The starting design is an antibody Fv that the modelling cannot place on its target with any confidence. That target is a bacterial HMA domain-containing protein.

Target: MKKAVFKILDMHCTACAMNIDFELEDIEGVKQVKTNYAKAQTEVEYNPNLINEEKIIDAIKKAGYTSTPLKSN

Starting design: VH: QVQLVQSGAEVKKPGASVKVSCKASGYTLTDYYINWVRQAPGQGLEWMGWILQKYGAADYAQKVQGRVTMTADTSTSTAYMDLRSLRSDDTAVYYCARSYYGLDVSVFDVWGQGTTVTVSS VL: DIVMTQTPLSLSVTPGQPASISCKSSQSFDEFFDDKDLYWYLQKPGQPPQLLIYEASNRFSGVPDRFSGSGSGTDFTLKISRVEAEDVGIYYCMQSLVLPYTFGQGTKVEIK

Predicted starting complex, target first:
Amino acid sequence: MKKAVFKILDMHCTACAMNIDFELEDIEGVKQVKTNYAKAQTEVEYNPNLINEEKIIDAIKKAGYTSTPLKSN
Amino acid sequence: QVQLVQSGAEVKKPGASVKVSCKASGYTLTDYYINWVRQAPGQGLEWMGWILQKYGAADYAQKVQGRVTMTADTSTSTAYMDLRSLRSDDTAVYYCARSYYGLDVSVFDVWGQGTTVTVSS
Amino acid sequence: DIVMTQTPLSLSVTPGQPASISCKSSQSFDEFFDDKDLYWYLQKPGQPPQLLIYEASNRFSGVPDRFSGSGSGTDFTLKISRVEAEDVGIYYCMQSLVLPYTFGQGTKVEIK
Repeated sequence: MKKAVFKILDMHCTACAMNIDFELEDIEGVKQVKTNYAKAQTEVEYNPNLINEEKIIDAIKKAGYTSTPLKSN
Repeated sequence: QVQLVQSGAEVKKPGASVKVSCKASGYTLTDYYINWVRQAPGQGLEWMGWILQKYGAADYAQKVQGRVTMTADTSTSTAYMDLRSLRSDDTAVYYCARSYYGLDVSVFDVWGQGTTVTVSS
Repeated sequence: DIVMTQTPLSLSVTPGQPASISCKSSQSFDEFFDDKDLYWYLQKPGQPPQLLIYEASNRFSGVPDRFSGSGSGTDFTLKISRVEAEDVGIYYCMQSLVLPYTFGQGTKVEIK
């Protein structure tokens, strides 16, 4: 499992965090997701054999938000 | 050798704009954030924002939001910070510094030499 | 914003004696990773800042082993086991846990 953090560039509401989490939770290879509204950051634990950082960014975009990778391991 | 080289000192009047350049060499500019950090005379360090060209992303500190634009030109390996509507309290040394988000997270491991911007009437 | 508070703000040290600088954050570094998002920089007179310690405790390339960093939670420390004349300058801690990145106020280290 791999861990990454994404900065959400256009986080404007508390419901935004739930929408991002909802979109990511259903994706094959995503084990856990937690979006922190105050930090405007999404923490993701995922299987790198099934999904990657670019696809996670695309999924966040599908939820309506622009993001950039901030940290990974 | 990894290096960030900045443009020369600027003297401006209040209400003007300044554009500071930061030329990267020895690495691929688009793979790293370029951060801008300023230091007013006799004061500490203040982060102003960053750009990551690979994702077309920029984010700015709230204090300068609306007055600053950070860009990069990959063909010249040069990042730019454009600060508008200058005030006397924008007088500072402006640094560019890189950071990387990967496995060996290093924040501001390389700094430019600094660009002095003086705003006086 | 996370506030980083350094103590002391000024230090006058006899050469060869130890020095210790404290950095406290207004938020705990609740780490999703094992690594800590805490950095130490030295700004020598007339120079840009330079990285000394990354991820709370790791010396950056070329940094002498008399420098060490430690800490967790909200409390971090930079130690210099024997201060030398070349160590004069202003030391800053910085957090990269959340944007905006924020620095401590700085600690000026002088030789007496």

All structures and binding effects here are computed, not measured, and may be mistaken. H: and L: mark the antibody's heavy and light chains, and unprefixed residues are the target's. Numbering runs sequentially along each chain. Every trial starts from the parent, the best design so far.

What does H:Tyr101Phe do, removing a hydroxyl from CDR-H3?

Prediction: Computed binding stays about level, and the parent is kept. Neither version settles into place, so there are no contacts to interpret.

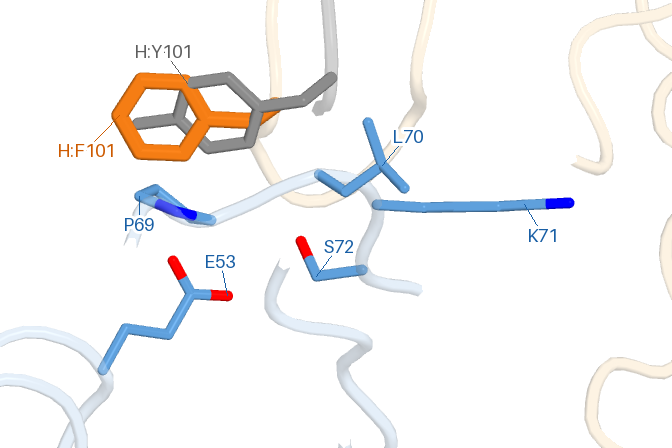
H:Tyr101Phe, with the old side chain gray, the new one orange, and target residues including Pro69 and Leu70 blue. These views use one predicted model apiece and draw its polar contacts as dashes; the text counts only contacts that most of the models share.

How about H:Ala57Ser in CDR-H2, with H:Tyr101His and H:Leu103Tyr in CDR-H3?

Prediction: Computed binding goes down. The placement remains too uncertain to say why.

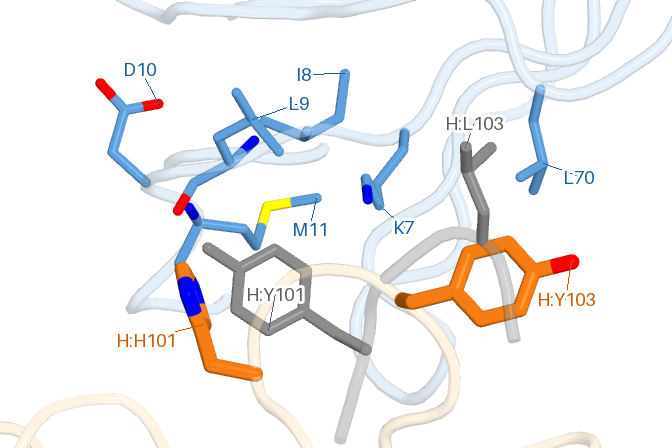
An overlay for H:Tyr101His and H:Leu103Tyr, with Lys7 to Met11 and Leu70.

What if H:Tyr55Ile in CDR-H2 joins H:Tyr101Asn and, in CDR-L1, L:Phe33Tyr?

Prediction: Computed binding goes down, again without a dependable structure to explain it. The starting design remains the parent.

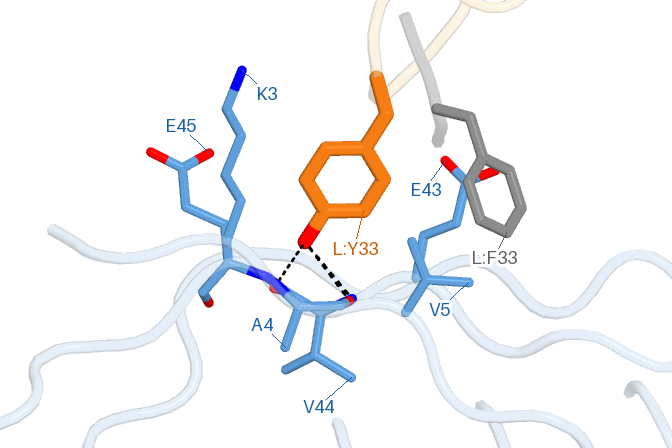
An overlay for L:Phe33Tyr, with Lys3 to Val5 and Glu43 to Glu45.

What comes of L:Leu97Asp, which puts a negative charge in CDR-L3?

Prediction: Computed binding goes up, making this the parent. The antibody now has a defined position, and L:Asp97 forms a salt bridge with Lys39 on a target helix. Leucine cannot pair with a charge, so this attraction probably helps anchor the loop.

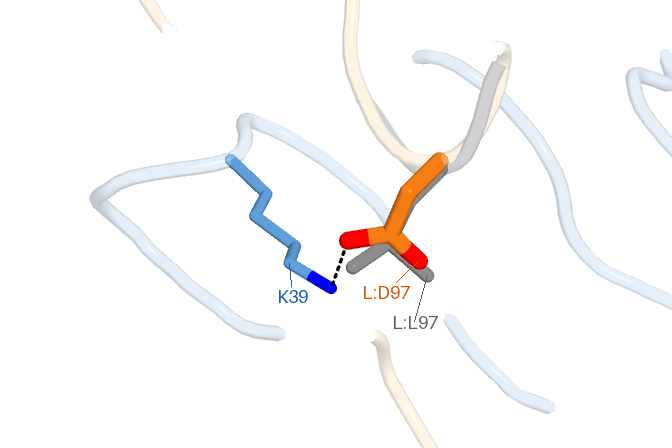
L:Leu97Asp beside Lys39.

L:Phe33 lies against Lys3, Ala4 and Val5 and against Lys71, Ser72 and Asn73, spanning both ends of the target chain. How does L:Phe33Leu fare?

Prediction: Computed binding is about unchanged, and the parent keeps phenylalanine. Leucine loses Ala4 but reaches the rest, so a smaller hydrophobic group seems adequate in this parent.

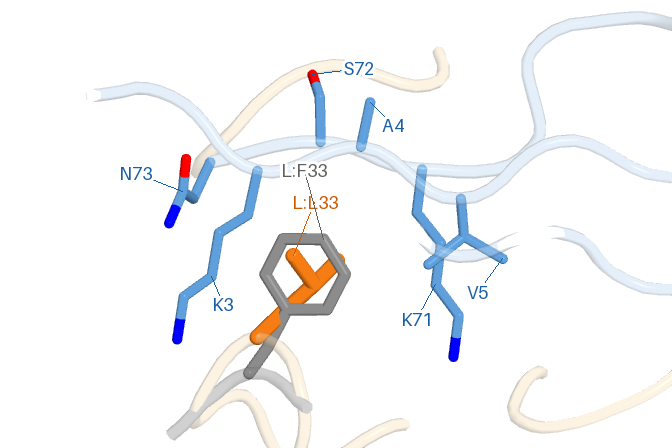
L:Phe33Leu with Lys3 to Val5 and Lys71 to Asn73.

H:Tyr33 in CDR-H1 hydrogen-bonds to Thr68 and the Pro69 backbone. H:Tyr101 rests on Pro69 and Leu70 and bonds backbone to backbone with Ser72, while L:Asp37 in CDR-L1 forms a salt bridge with Lys71. What follows from H:Tyr33Arg, H:Tyr101Pro and L:Asp37Met?

Prediction: Computed binding goes down sharply, and the placement becomes unreliable. Any of the changes could be responsible: arginine adds positive charge near a lysine-rich surface, proline lacks a backbone NH, and methionine cannot form a salt bridge.

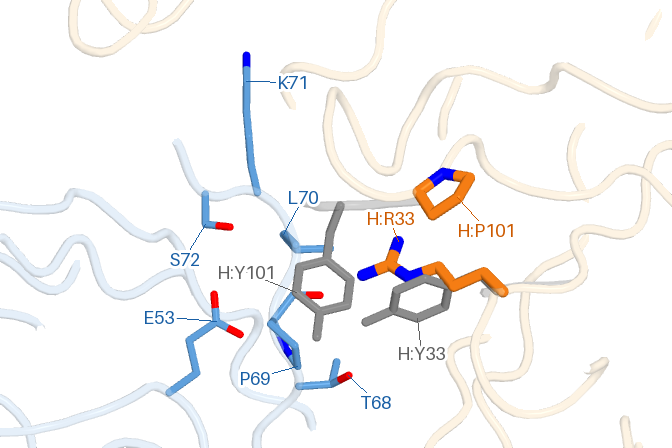
An overlay for H:Tyr33Arg and H:Tyr101Pro, with Glu53 and Thr68 to Ser72.

H:Leu52 in CDR-H2 grazes Thr68 and Pro69, L:Lys36 in CDR-L1 has no lasting contact, and L:Val98 in CDR-L3 leans on Lys39. What do H:Leu52Phe, L:Lys36Ser and L:Val98Met do together?

Prediction: Computed binding goes up, and all three carry forward. H:Phe52 sits against Pro69, L:Met98 stays on Lys39, and L:Ser36 remains unengaged. Fuller packing or less positive charge may help, but the trial cannot separate them.

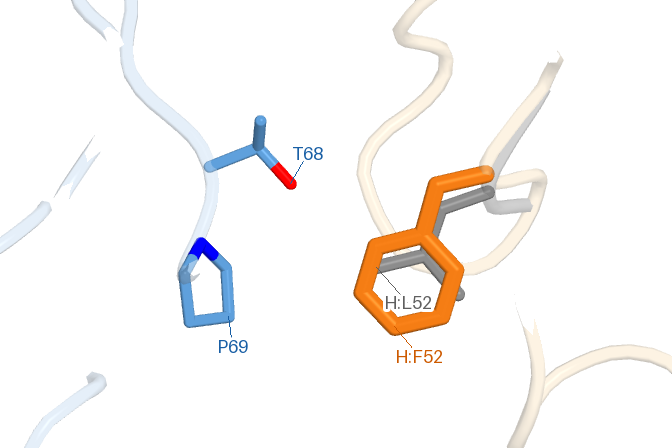
H:Leu52Phe with Thr68 and Pro69.

H:Phe52 now covers Pro69, H:Ala57 touches Thr68, and L:Ala56 in CDR-L2 has no regular target partner. What about H:Phe52Leu, H:Ala57Gly and L:Ala56Thr?

Prediction: Computed binding goes down steeply, leaving no clear binding position. Thinner packing from CDR-H2 is a plausible cause, though the light-chain change may contribute.

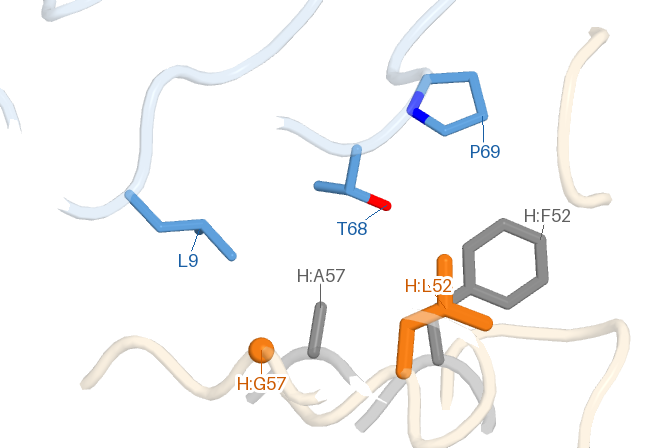
H:Phe52Leu and H:Ala57Gly with Leu9, Thr68 and Pro69.

H:Tyr33 bonds to Thr68 and Pro69, H:Val105 in CDR-H3 makes no consistent contact, and L:Phe33 spans the target's ends. Where do H:Tyr33Ser, H:Val105Trp and L:Phe33Glu lead?

Prediction: Computed binding goes far down, and the antibody can no longer be placed reliably. Losing aromatic rings at the interface could explain it, as could crowding by tryptophan.

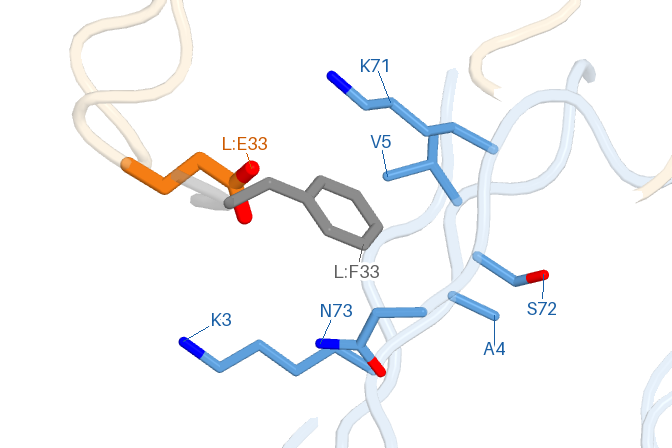
An overlay for L:Phe33Glu, with Lys3 to Val5 and Lys71 to Asn73.

What does H:Ala57Gly do alone, deleting the methyl group that meets Thr68?

Prediction: Computed binding goes down. Glycine only brushes Leu9, and although H:Asp59 now packs against Leu9 too, the Thr68 contact from H:57 is gone. That loss, or a more flexible loop, is the likely cost.

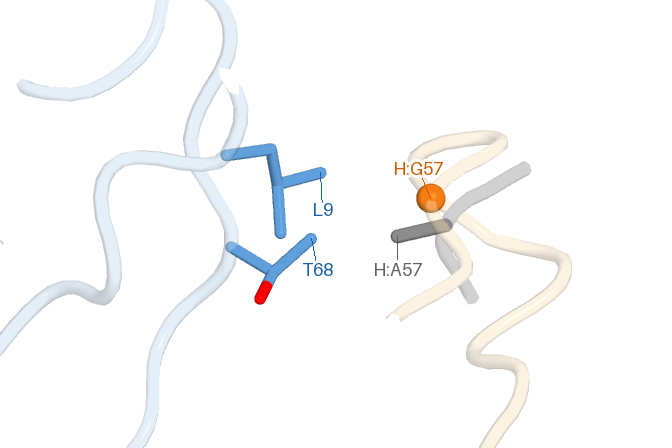
H:Ala57Gly with Leu9 and Thr68.

L:Phe33 still touches Lys3 to Val5 and Lys71 to Asn73. How does L:Phe33Leu fare in the current parent?

Prediction: This time computed binding goes down. Leucine retains only Asn73. Neighbouring L:Phe32 gives up Glu43 and its backbone hydrogen bond with Lys3, shifting onto Kym71 and Ser72. The earlier parent tolerated this change, so the ring's value apparently depends on the surrounding design.

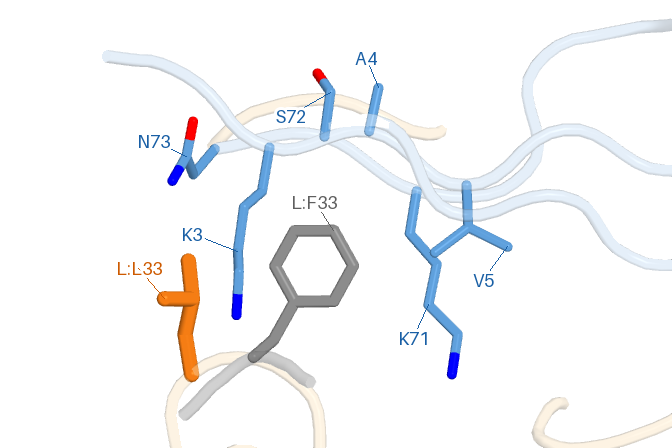
L:Phe33Leu alongside Lys3 to Val5 and Lys71 to Asn73.

In that loop, L:Asp30 pairs with Lys39 while sitting near like-charged Glu43, L:Phe33 covers the chain ends, and L:Asp37 pairs with Lys71. What is the effect of L:Asp30Gly, L:Phe33Pro and L:Asp37Gly?

Prediction: Computed binding goes down a long way, with no trustworthy placement left. Removing the salt bridges and ring, and perhaps reshaping the loop, probably outweighs any relief of repulsion from Glu43.

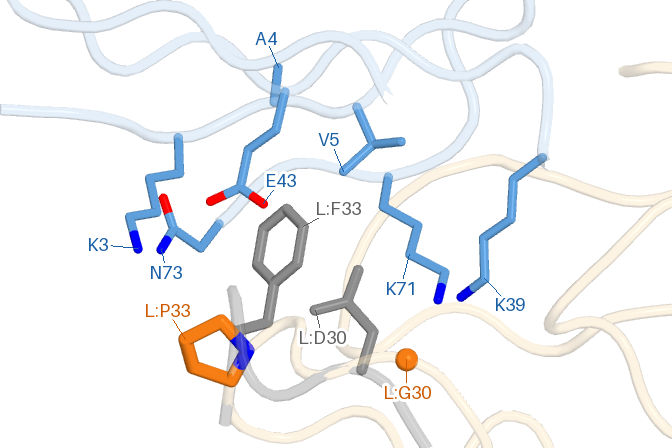
L:Phe33Pro and L:Asp30Gly with Lys3, Val5, Lys39, Glu43 and Lys71.

In this parent, H:Tyr101 hydrogen-bonds to Glu53 as well as contacting Pro69, Leu70 and the Ser72 backbone. What happens with H:Tyr101Lys?

Prediction: Computed binding goes down. Lysine could in principle pair with Glu53, but it finds no stable partner. Nearby, H:Asp104 gains a salt bridge with Lys71 and H:Val105 a backbone bond with Leu70, while H:Leu103 leaves Asn73. The gains seem insufficient to replace the ring's packing.

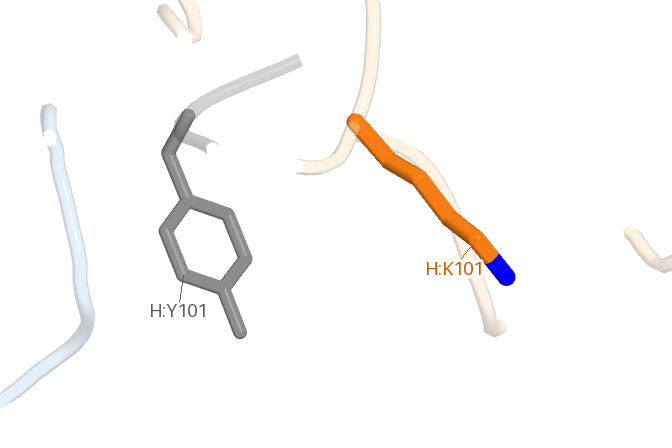
An overlay for H:Tyr101Lys, with no target residue drawn.

Along CDR-H2, H:Phe52 meets Pro69, H:Tyr55 meets Ile57 and Pro69, and H:Ala57 meets Thr68. How do H:Phe52Asn, H:Tyr55Ile and H:Ala57Ser play out?

Prediction: Computed binding goes down heavily, and the binding position becomes uncertain. This largely nonpolar patch probably suits rings and a methyl group better, although no single change can be blamed.

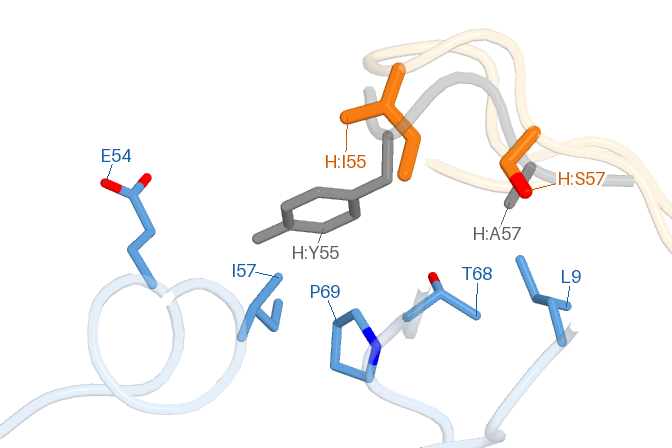
An overlay for H:Tyr55Ile and H:Ala57Ser, with Glu54, Ile57, Thr68 and Pro69.

H:Tyr33 hydrogen-bonds to Thr68 and Pro69, whereas H:Ser106 in CDR-H3 and L:Ser96 in CDR-L3 lack persistent contacts. What do H:Tyr33Phe, H:Ser106Thr and L:Ser96Asp bring?

Prediction: Computed binding goes up, and this becomes the parent. H:Phe33 trades the hydrogen bonds for packing on Leu70, which H:Trp50 now also touches. L:Asp96 makes a salt bridge and a backbone hydrogen bond with Lys71, H:Thr106 skims the same lysine, and H:Leu103 loses Asn73. Both charge pairing and hydrophobic packing may contribute.

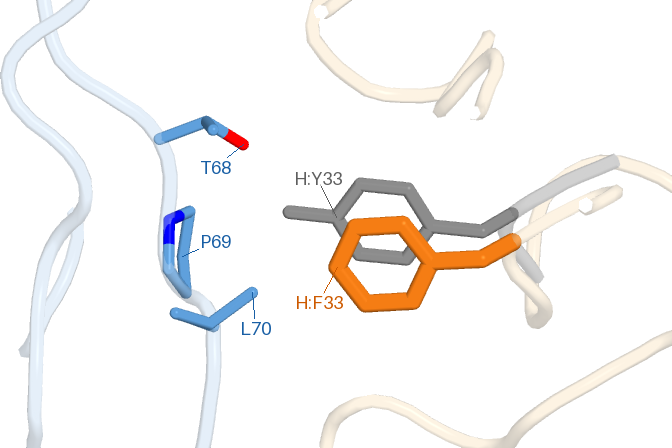
H:Tyr33Phe with Thr68, Pro69 and Leu70.

That design is the best overall. Its computed binding is far above the start's, and its predicted interface is moderately confident. It carries H:Tyr33Phe, H:Leu52Phe, H:Ser106Thr, L:Lys36Ser, L:Ser96Asp, L:Leu97Asp and L:Val98Met.

Final design: VH: QVQLVQSGAEVKKPGASVKVSCKASGYTLTDYFINWVRQAPGQGLEWMGWIFQKYGAADYAQKVQGRVTMTADTSTSTAYMDLRSLRSDDTAVYYCARSYYGLDVTVFDVWGQGTTVTVSS VL: DIVMTQTPLSLSVTPGQPASISCKSSQSFDEFFDDSDLYWYLQKPGQPPQLLIYEASNRFSGVPDRFSGSGSGTDFTLKISRVEAEDVGIYYCMQDDMLPYTFGQGTKVEIK

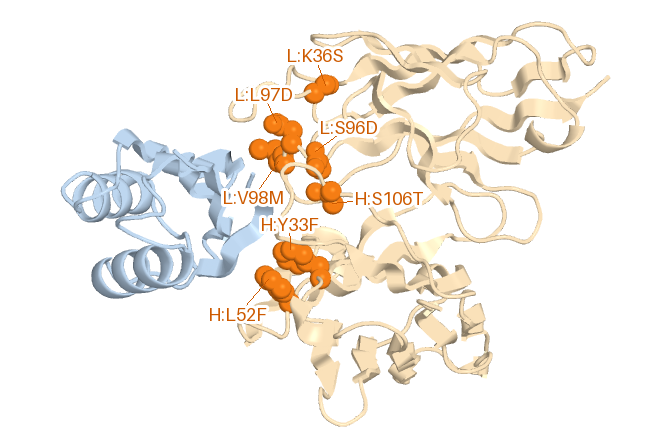
The whole final complex, with the target pale blue, the binder pale orange, and side chains that differ from the start as orange spheres.

Against this target, the predictions favor acidic side chains facing its lysines. L:Asp97 and L:Asp30 meet Lys39, L:Asp37 and L:Asp96 meet Lys71, L:Asp34 meets Lys3, and H:Asp59 meets Lys7. Of these, only L:Asp97 has its benefit shown in isolation.

They also favor aromatic packing on the strands: L:Phe32 and L:Phe33 around Lys3 and Val5, and H:Phe33, H:Trp50, H:Tyr55 and H:Tyr101 along Thr68 to Leu70. The small H:Ala57 fits against Thr68, while the CDR-H3 backbone bonds to Ser72.

They disfavor glycine at H:57, lysine at H:101 and, depending on the parent, leucine at L:33. Above all, they argue against combinations that replace interface rings with nonaromatic side chains, a feature shared by every large drop in computed binding.